The binder covers a patch of adenine phosphoribosyltransferase made of helices, a strand and several loops, where hydrophobic side chains lie among charged ones.

The target sequence is: MTIGTFVNRYQDKGITKVAGIEARGFLTGAPLAFQLGVGFIPIRKKGKLPSETVSEEYDLEYGKDVIEIHKDAVQSGDRILLMDDLIATGGTMIAAVKLLKKLGAQIYEAGVIIDLPDLGGSKKLQEELKVPVFAICEFEGH

The starting design, a helical minibinder of 92 residues, is: SKEEEKEKLVEFLSEFDKKPLKIISEEEYEKDVEAASKGKLKPDSPFMIFSAILEAAKKNLDAKKAIEIYKEAKEKGLTSEEALELVKEKMQ

Computed backbone of the complex, before any changes:
Amino acid sequence: MTIGTFVNRYQDKGITKVAGIEARGFLTGAPLAFQLGVGFIPIRKKGKLPSETVSEEYDLEYGKDVIEIHKDAVQSGDRILLMDDLIATGGTMIAAVKLLKKLGAQIYEAGVIIDLPDLGGSKKLQEELKVPVFAICEFEGH
Amino acid sequence: SKEEEKEKLVEFLSEFDKKPLKIISEEEYEKDVEAASKGKLKPDSPFMIFSAILEAAKKNLDAKKAIEIYKEAKEKGLTSEEALELVKEKMQ
């Protein structure tokens, strides 16, 4: 149902690649890319990818972290679906969007299983970065 | 309640964070990341298996039970496909 829901939504949208954020975004994103028959872009923590990467730093609740993707992961005309399991404050997802945009990607949508919209992340993606967010489940935490 | 549903689902997803490393080696995990990036995943690749376990366990929201069934099956020598079918059967 979870992967099937995403396949149903995205199979006719012209997606050329799926990007997934390590580690849980790999568990949805890689199987989804497989089922859509498109390429997969792993977005990983600093130092996990071979050389020739682009990176972006972002704030954690306590400290900072860095994510990376290969410089050649995105080609001209790519239509990217960005996957993670959950979006809350959005720090990691915002950093992933910035990385993909650095490579010239057009991001069709961010897909998640759970959105916690009261924490602001999905709103920032939608309003500030102009990336739509689809969530299978939304939970309010007011 | 909605709050109870949220907590169960969030906990369910969190059980898959580093669970691959408890079932497979770091070497196997890294090989699967590379396979995924190269379009070489197979139906029995770890990421495909863990996604299937997540789907099989979603009705009960019991990732621990599903993972334990899978691990025990693998320890007894079942193939990944056989172990996954057992998870699907037991999690119905």

All structures and outcomes here are computed, and none has been tested by experiment. Each round mutates the working design, the best binder so far, and is compared with it.

Does changing phenylalanine 16 to lysine and serine 51 to tryptophan weaken or strengthen the association? It is predicted to weaken it greatly, leaving no reliable binding position. Phe16 rests against the target's Leu27, and Ser51 against its Pro31. A charge beside leucine or a bulky ring beside proline could each be responsible.

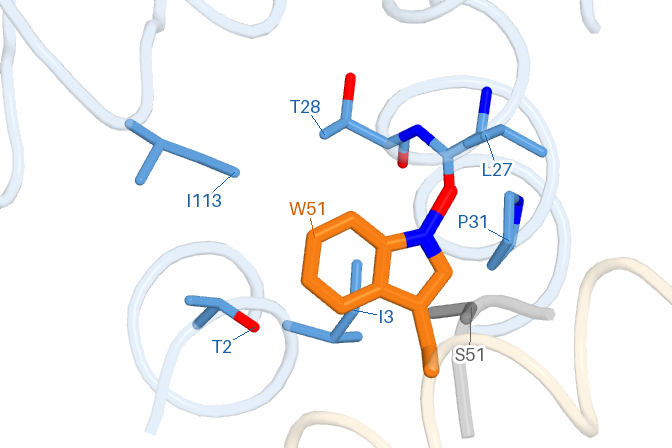
Serine 51 to tryptophan near the target's Leu27 and Pro31, with the old side chain gray, the new one orange and target residues blue. These views use one predicted model apiece and draw its polar contacts as dashes; a bond that most other predictions lack is treated as absent in the text.

Does aspartate 17 to asparagine make this a weaker binder? Yes, far weaker in the prediction, with no dependable pose. Asp17 forms a salt bridge with the target's Arg24. Asparagine is similar in shape but neutral, which suggests that this design relies on an acid facing that arginine.

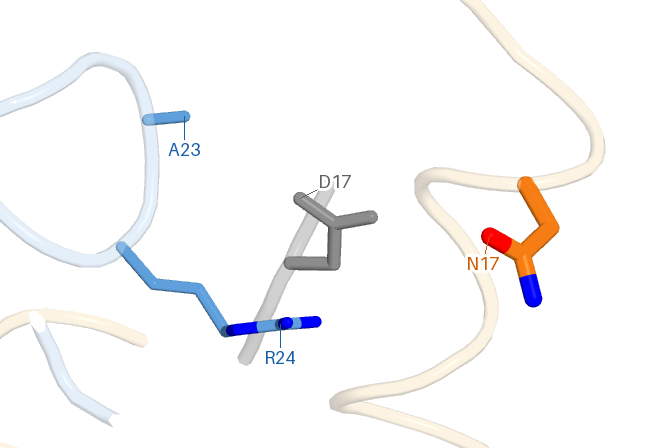
Aspartate 17 to asparagine, overlaid on the earlier pose beside the target's Ala23 and Arg24.

Is the version with glutamate 5 to lysine and leucine 9 to phenylalanine a better binder than the working design? No, it is modelled as much poorer, and its placement is uncertain. Glu5 only grazes the target's Phe139, while Leu9 nestles among Ile114, Cys137 and Phe139. A rigid ring may not fit there, though the charge reversal could also contribute.

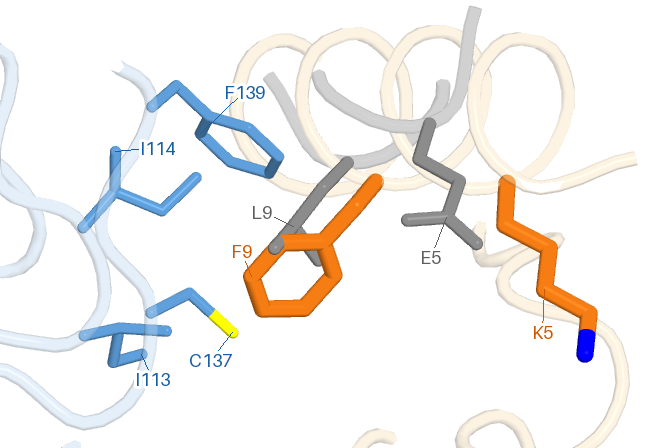
Leucine 9 to phenylalanine and glutamate 5 to lysine, with the target's Ile114, Cys137 and Phe139.

Does methionine 48 to phenylalanine cost affinity? Yes, predicted affinity falls sharply and the pose becomes unreliable. Met48 lies against the target's Pro31 and Phe34. Both side chains are hydrophobic, so methionine's slim, flexible shape is probably what suits this spot.

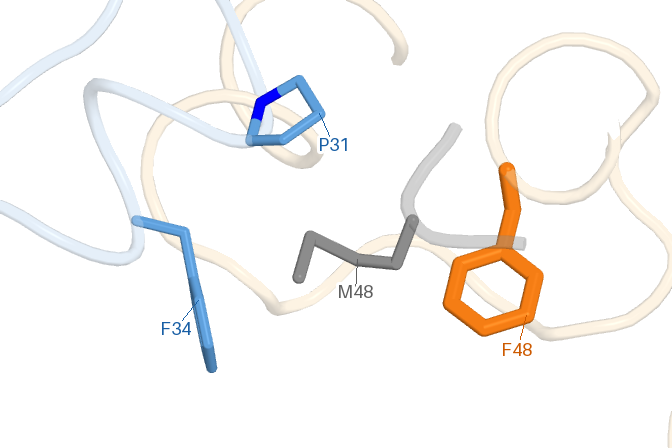
Methionine 48 to phenylalanine, overlaid on the earlier pose by the target's Pro31 and Phe34.

Suppose we change lysine 2 to serine, leucine 41 to proline and phenylalanine 50 to tyrosine: is that an upgrade? No, it is a large predicted downgrade, with no settled pose. Lys2 skims the target's Glu138 and Phe139, and Phe50 its Leu27, while the binder's loop residue Leu41 sits on Ala30 and Phe34. Proline might distort that loop, but the three effects cannot be separated.

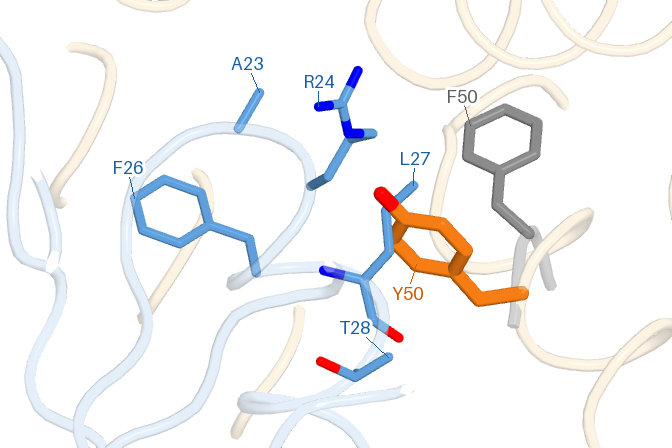
Phenylalanine 50 to tyrosine, overlaid on the earlier pose near the target's Phe26 and Leu27.

Do lysine 6 to tryptophan, serine 51 to isoleucine and lysine 58 to valine raise binding? They don't; computed binding drops steeply and no convincing complex emerges. The original residues meet the target's Leu116 and Phe139, its Pro31 and its Met1, respectively. Ser51 has now been enlarged in two losing variants, hinting at limited room, though never on its own.

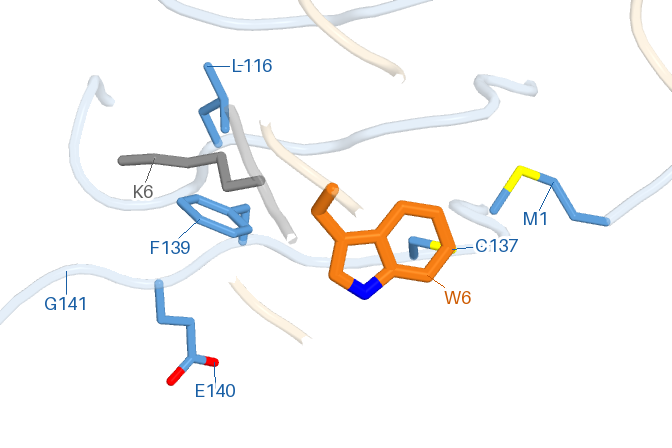
Lysine 6 to tryptophan, with the target's Leu116, Cys137 and Phe139.

Does tyrosine 29 to glutamine weaken or strengthen the association? The model has it much weaker and cannot place the binder with confidence. Tyr29 hydrogen-bonds to the target's Glu22 and leans on its Phe26. Glutamine can also hydrogen-bond, but probably lacks the reach and flat surface to do both jobs.

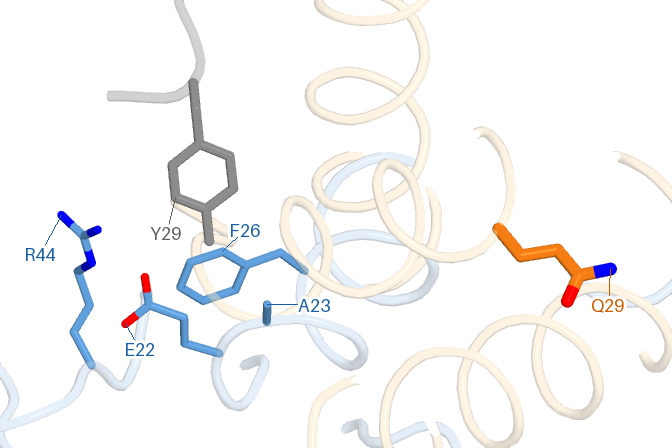
Tyrosine 29 to glutamine, overlaid on the earlier pose by the target's Glu22 and Phe26.

Would alanine 36 to methionine with leucine 41 to tryptophan give a weaker binder? Yes, a far weaker one is predicted, without a trustworthy pose. Ala36 touches the target's Phe40, and Leu41 its Ala30 and Phe34. Both mutations add bulk at existing contacts, so crowding is plausible.

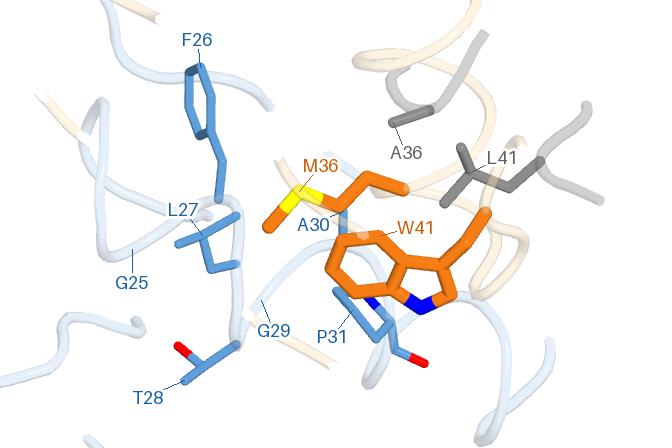
Alanine 36 to methionine and leucine 41 to tryptophan, overlaid on the earlier pose near the target's Phe26, Ala30 and Pro31.

Do leucine 41 to phenylalanine and glutamate 55 to serine beat the working design? No, predicted binding is much poorer and the docking is unresolved. Glu55 hydrogen-bonds to the backbone of the target's Met1, Thr2 and Ile3, and to Thr2's side chain. An acid suits the exposed backbone amides at the start of a helix, and serine is probably too short to substitute. The new ring at binder position 41 may share the blame.

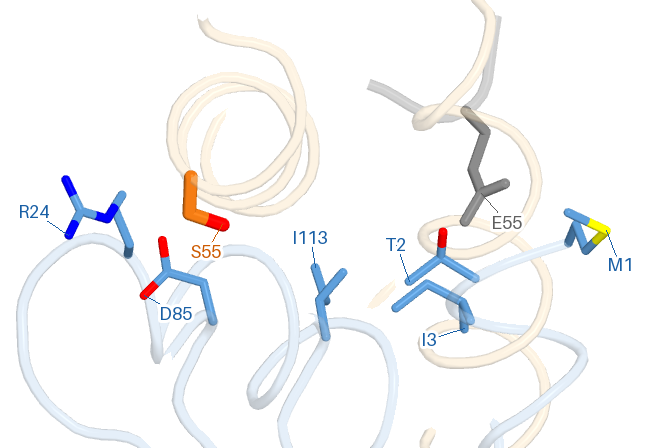
Glutamate 55 to serine, overlaid on the earlier pose by the target's Met1, Thr2 and Ile3.

Is affinity lost with lysine 2 to arginine, leucine 13 to phenylalanine and alanine 36 to phenylalanine? Yes, the computed loss is large, and no firm pose remains. Lys2 is peripheral, but Leu13 fits against the target's Ile113 and Ile114, and Ala36 against its Phe40. Either new ring could hold the surfaces apart.

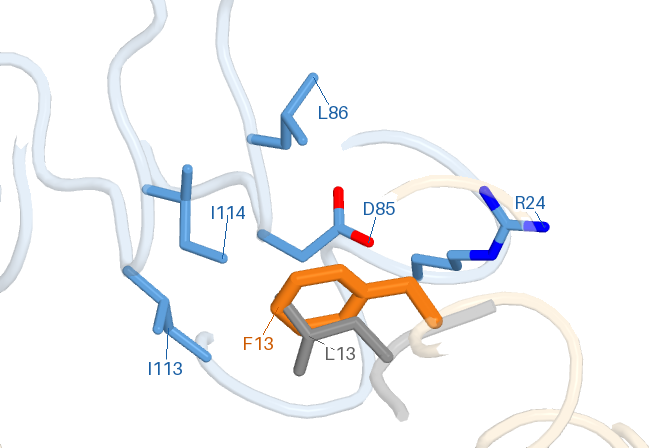
Leucine 13 to phenylalanine, with the target's Leu86, Ile113 and Ile114.

Suppose we make serine 14 to aspartate, proline 20 to tryptophan and lysine 71 to arginine: is that an upgrade? Yes, a predicted upgrade, and it becomes the working design. Where Ser14 only brushed the target's Arg24, Asp14 forms a salt bridge. Trp20, like the proline, just grazes the target's Leu27, and binder position 71 stays clear of the interface. The bridge is an appealing explanation, but is not isolated here.

Elsewhere, the binder's Val10 gains the target's Ile114, and the binder's Glu26 loses its bridge to Lys48. The binder's Asp17 no longer bridges to Arg24, and now lies against Leu27 and near the target's like-charged Asp85.

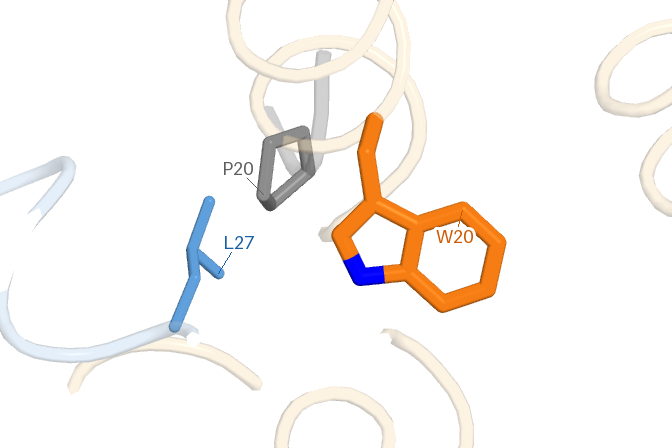
Proline 20 to tryptophan beside the target's Leu27, with the earlier binder overlaid on the variant's pose.

Do phenylalanine 47 to arginine and lysine 58 to tyrosine raise binding? They don't; predicted binding falls far, and the pose is in doubt. Phe47 covers the target's Phe26, Leu27 and Ala30, a nonpolar patch likely to be a poor home for arginine's charge. The part played by replacing Lys58, near the target's Met1, is unknown.

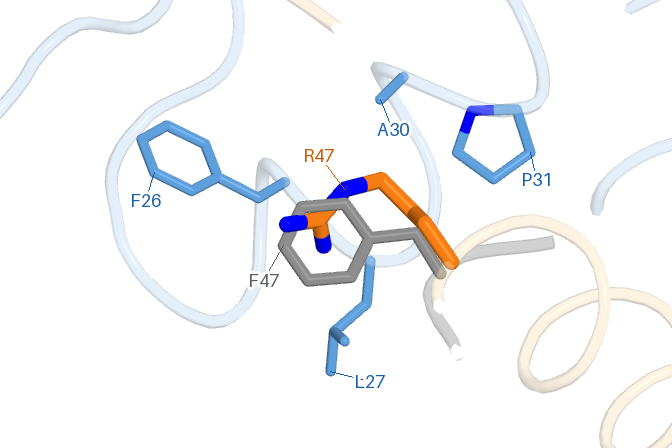
Phenylalanine 47 to arginine, with the target's Phe26, Leu27 and Ala30.

Do phenylalanine 12 to leucine, valine 33 to phenylalanine and serine 37 to isoleucine weaken or strengthen the association? They weaken it greatly in the model, which finds no credible arrangement. Phe12 has no lasting target contact, Val33 sits among the target's Phe26, Pro42 and Arg44, and Ser37 also meets Pro42. Larger side chains may overfill this space, though losing Phe12 could also unsettle the binder itself.

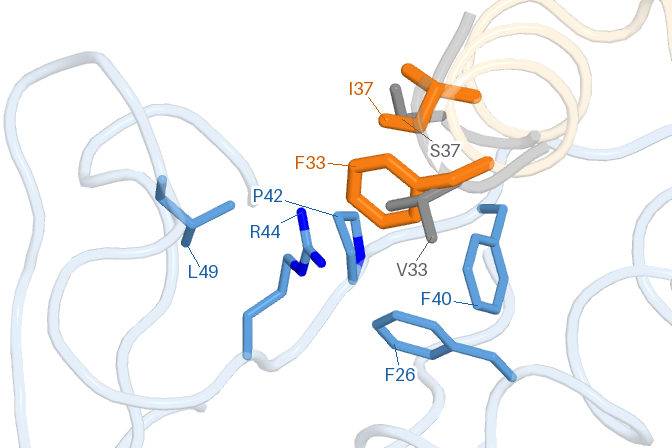
Valine 33 to phenylalanine and serine 37 to isoleucine, with the target's Phe26, Pro42 and Arg44.

Does aspartate 14 to tryptophan make a weaker binder? Yes, it is predicted to be weaker. Trp14 reaches the target's Leu86 but gives up the salt bridge to Arg24. This lone mutation suggests that the charge pair is worth more than the hydrophobic contact.

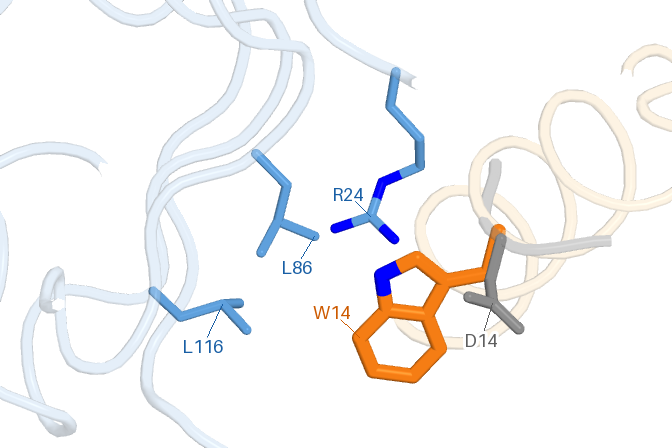
Aspartate 14 to tryptophan, with the target's Arg24, Leu86 and Leu116.

Is the aspartate 17 to serine version better than the working design? Yes, it is the better predicted binder and is carried forward. Ser17 still touches the target's Arg24, gives up Leu27, and brings no negative charge near Asp85. The binder's Leu54 also picks up the target's Thr2.

Asparagine removed the same charge and fared badly, but that was before Asp14 arrived. With Asp14 pairing with the arginine, the acid at position 17 may have become a liability. Serine's smaller size could matter too.

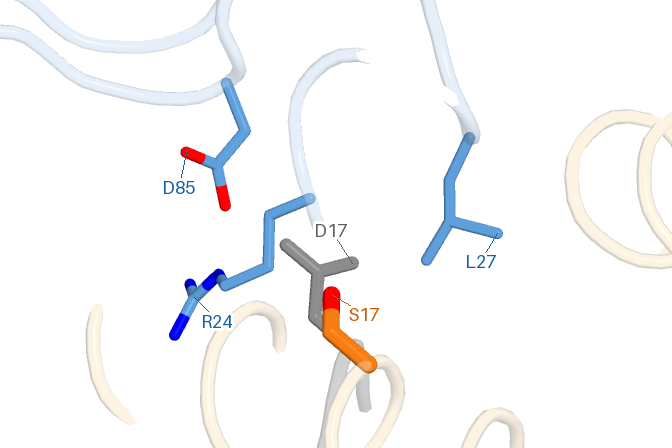
Aspartate 17 to serine, with the target's Arg24, Leu27 and Asp85.

Do tyrosine 29 to alanine and leucine 41 to phenylalanine cost affinity? Yes, a great deal of predicted affinity. Ala29 loses the tyrosine's hydrogen bond to the target's Glu22 and its contacts with Ala23 and Phe26. Phe41 keeps the target's Ala30 and Phe34 and adds Pro31. Elsewhere the binder's Met48 gains Gln35, while its Val33 leaves Arg44 and its Ser51 leaves Pro31. Given the glutamine result, losing the tyrosine probably accounts for much of the drop.

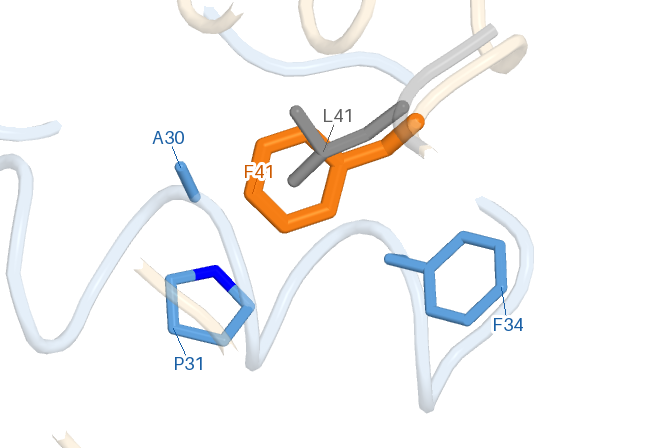
Leucine 41 to phenylalanine, with the target's Ala30, Pro31 and Phe34.

Suppose we change lysine 22 to glutamate and lysine 58 to leucine: is that an upgrade? Yes, the prediction improves, and both mutations join the working design. Binder position 22 makes no stable contact either way, and position 58 trades a glancing touch on the target's Met1 for one on Thr2. The binder's Val10 shifts from the target's Ile114 to Leu116, and its Glu55 gains packing against Thr2 as Leu54 loses it. These small shifts do not clearly explain the gain.

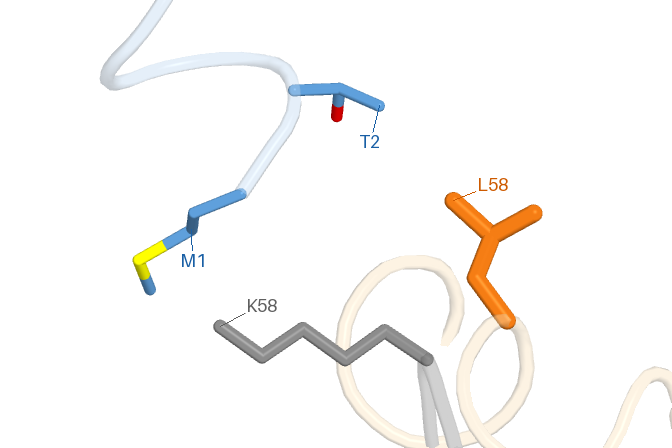
Lysine 58 to leucine, with the target's Met1 and Thr2.

Do glutamate 5 to leucine and lysine 6 to valine raise binding? They don't; predicted binding is about flat, so the working design stays. Leu5 loses glutamate's faint touch on the target's Phe139, while Val6 keeps Phe139 but not Leu116. The binder's Glu3 gains Phe139 as its Leu9 loses it, and its Val10 leaves Leu116. This edge seems to tolerate some rearrangement.

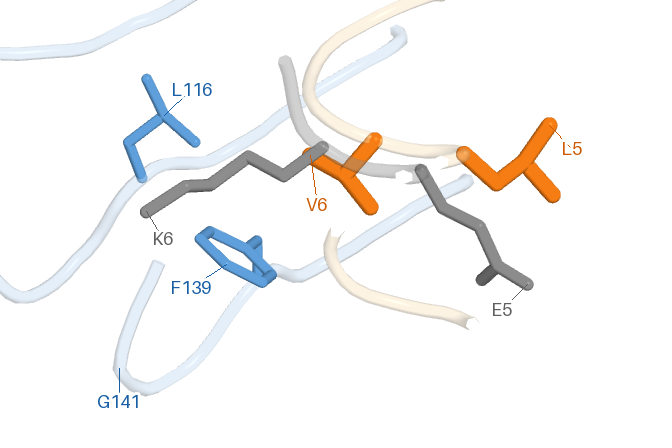
Lysine 6 to valine and glutamate 5 to leucine, with the target's Leu116 and Phe139.

The best design overall is the working design, carrying Asp14, Ser17, Trp20, Glu22, Leu58 and Arg71. It is predicted to bind far better than the start, with a confidently modelled interface.

Its sequence is: SKEEEKEKLVEFLDEFSKKWLEIISEEEYEKDVEAASKGKLKPDSPFMIFSAILEAALKNLDAKKAIEIYREAKEKGLTSEEALELVKEKMQ

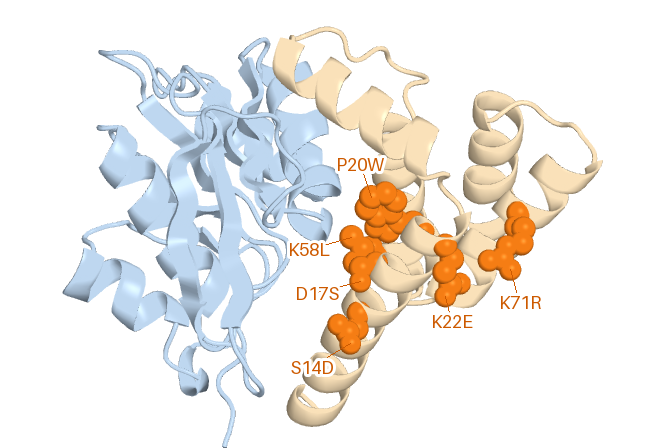
The whole final complex, with the target pale blue, the binder pale orange and the side chains that differ from the start as orange spheres.

For this target, the predictions favor an acid paired with its Arg24, best supplied by the binder's Asp14, with a small neutral serine at position 17 to avoid repelling the target's Asp85. They favor tyrosine at binder position 29, spanning the target's Glu22 and Phe26, and flexible methionine at 48, against Pro31 and Phe34.

With less certainty, since these positions changed only in combination, they favor the binder's Glu55 at the target's N-terminal backbone, Leu9 and Leu13 around the target's Ile114, and nonpolar Phe16 and Phe47 over its Leu27 and Phe26. They argue against putting charges on that hydrophobic patch, removing the acid at 17 before Arg24 has another partner, and adding bulk at close-fitting binder positions such as 33, 36, 37, 41 and 51.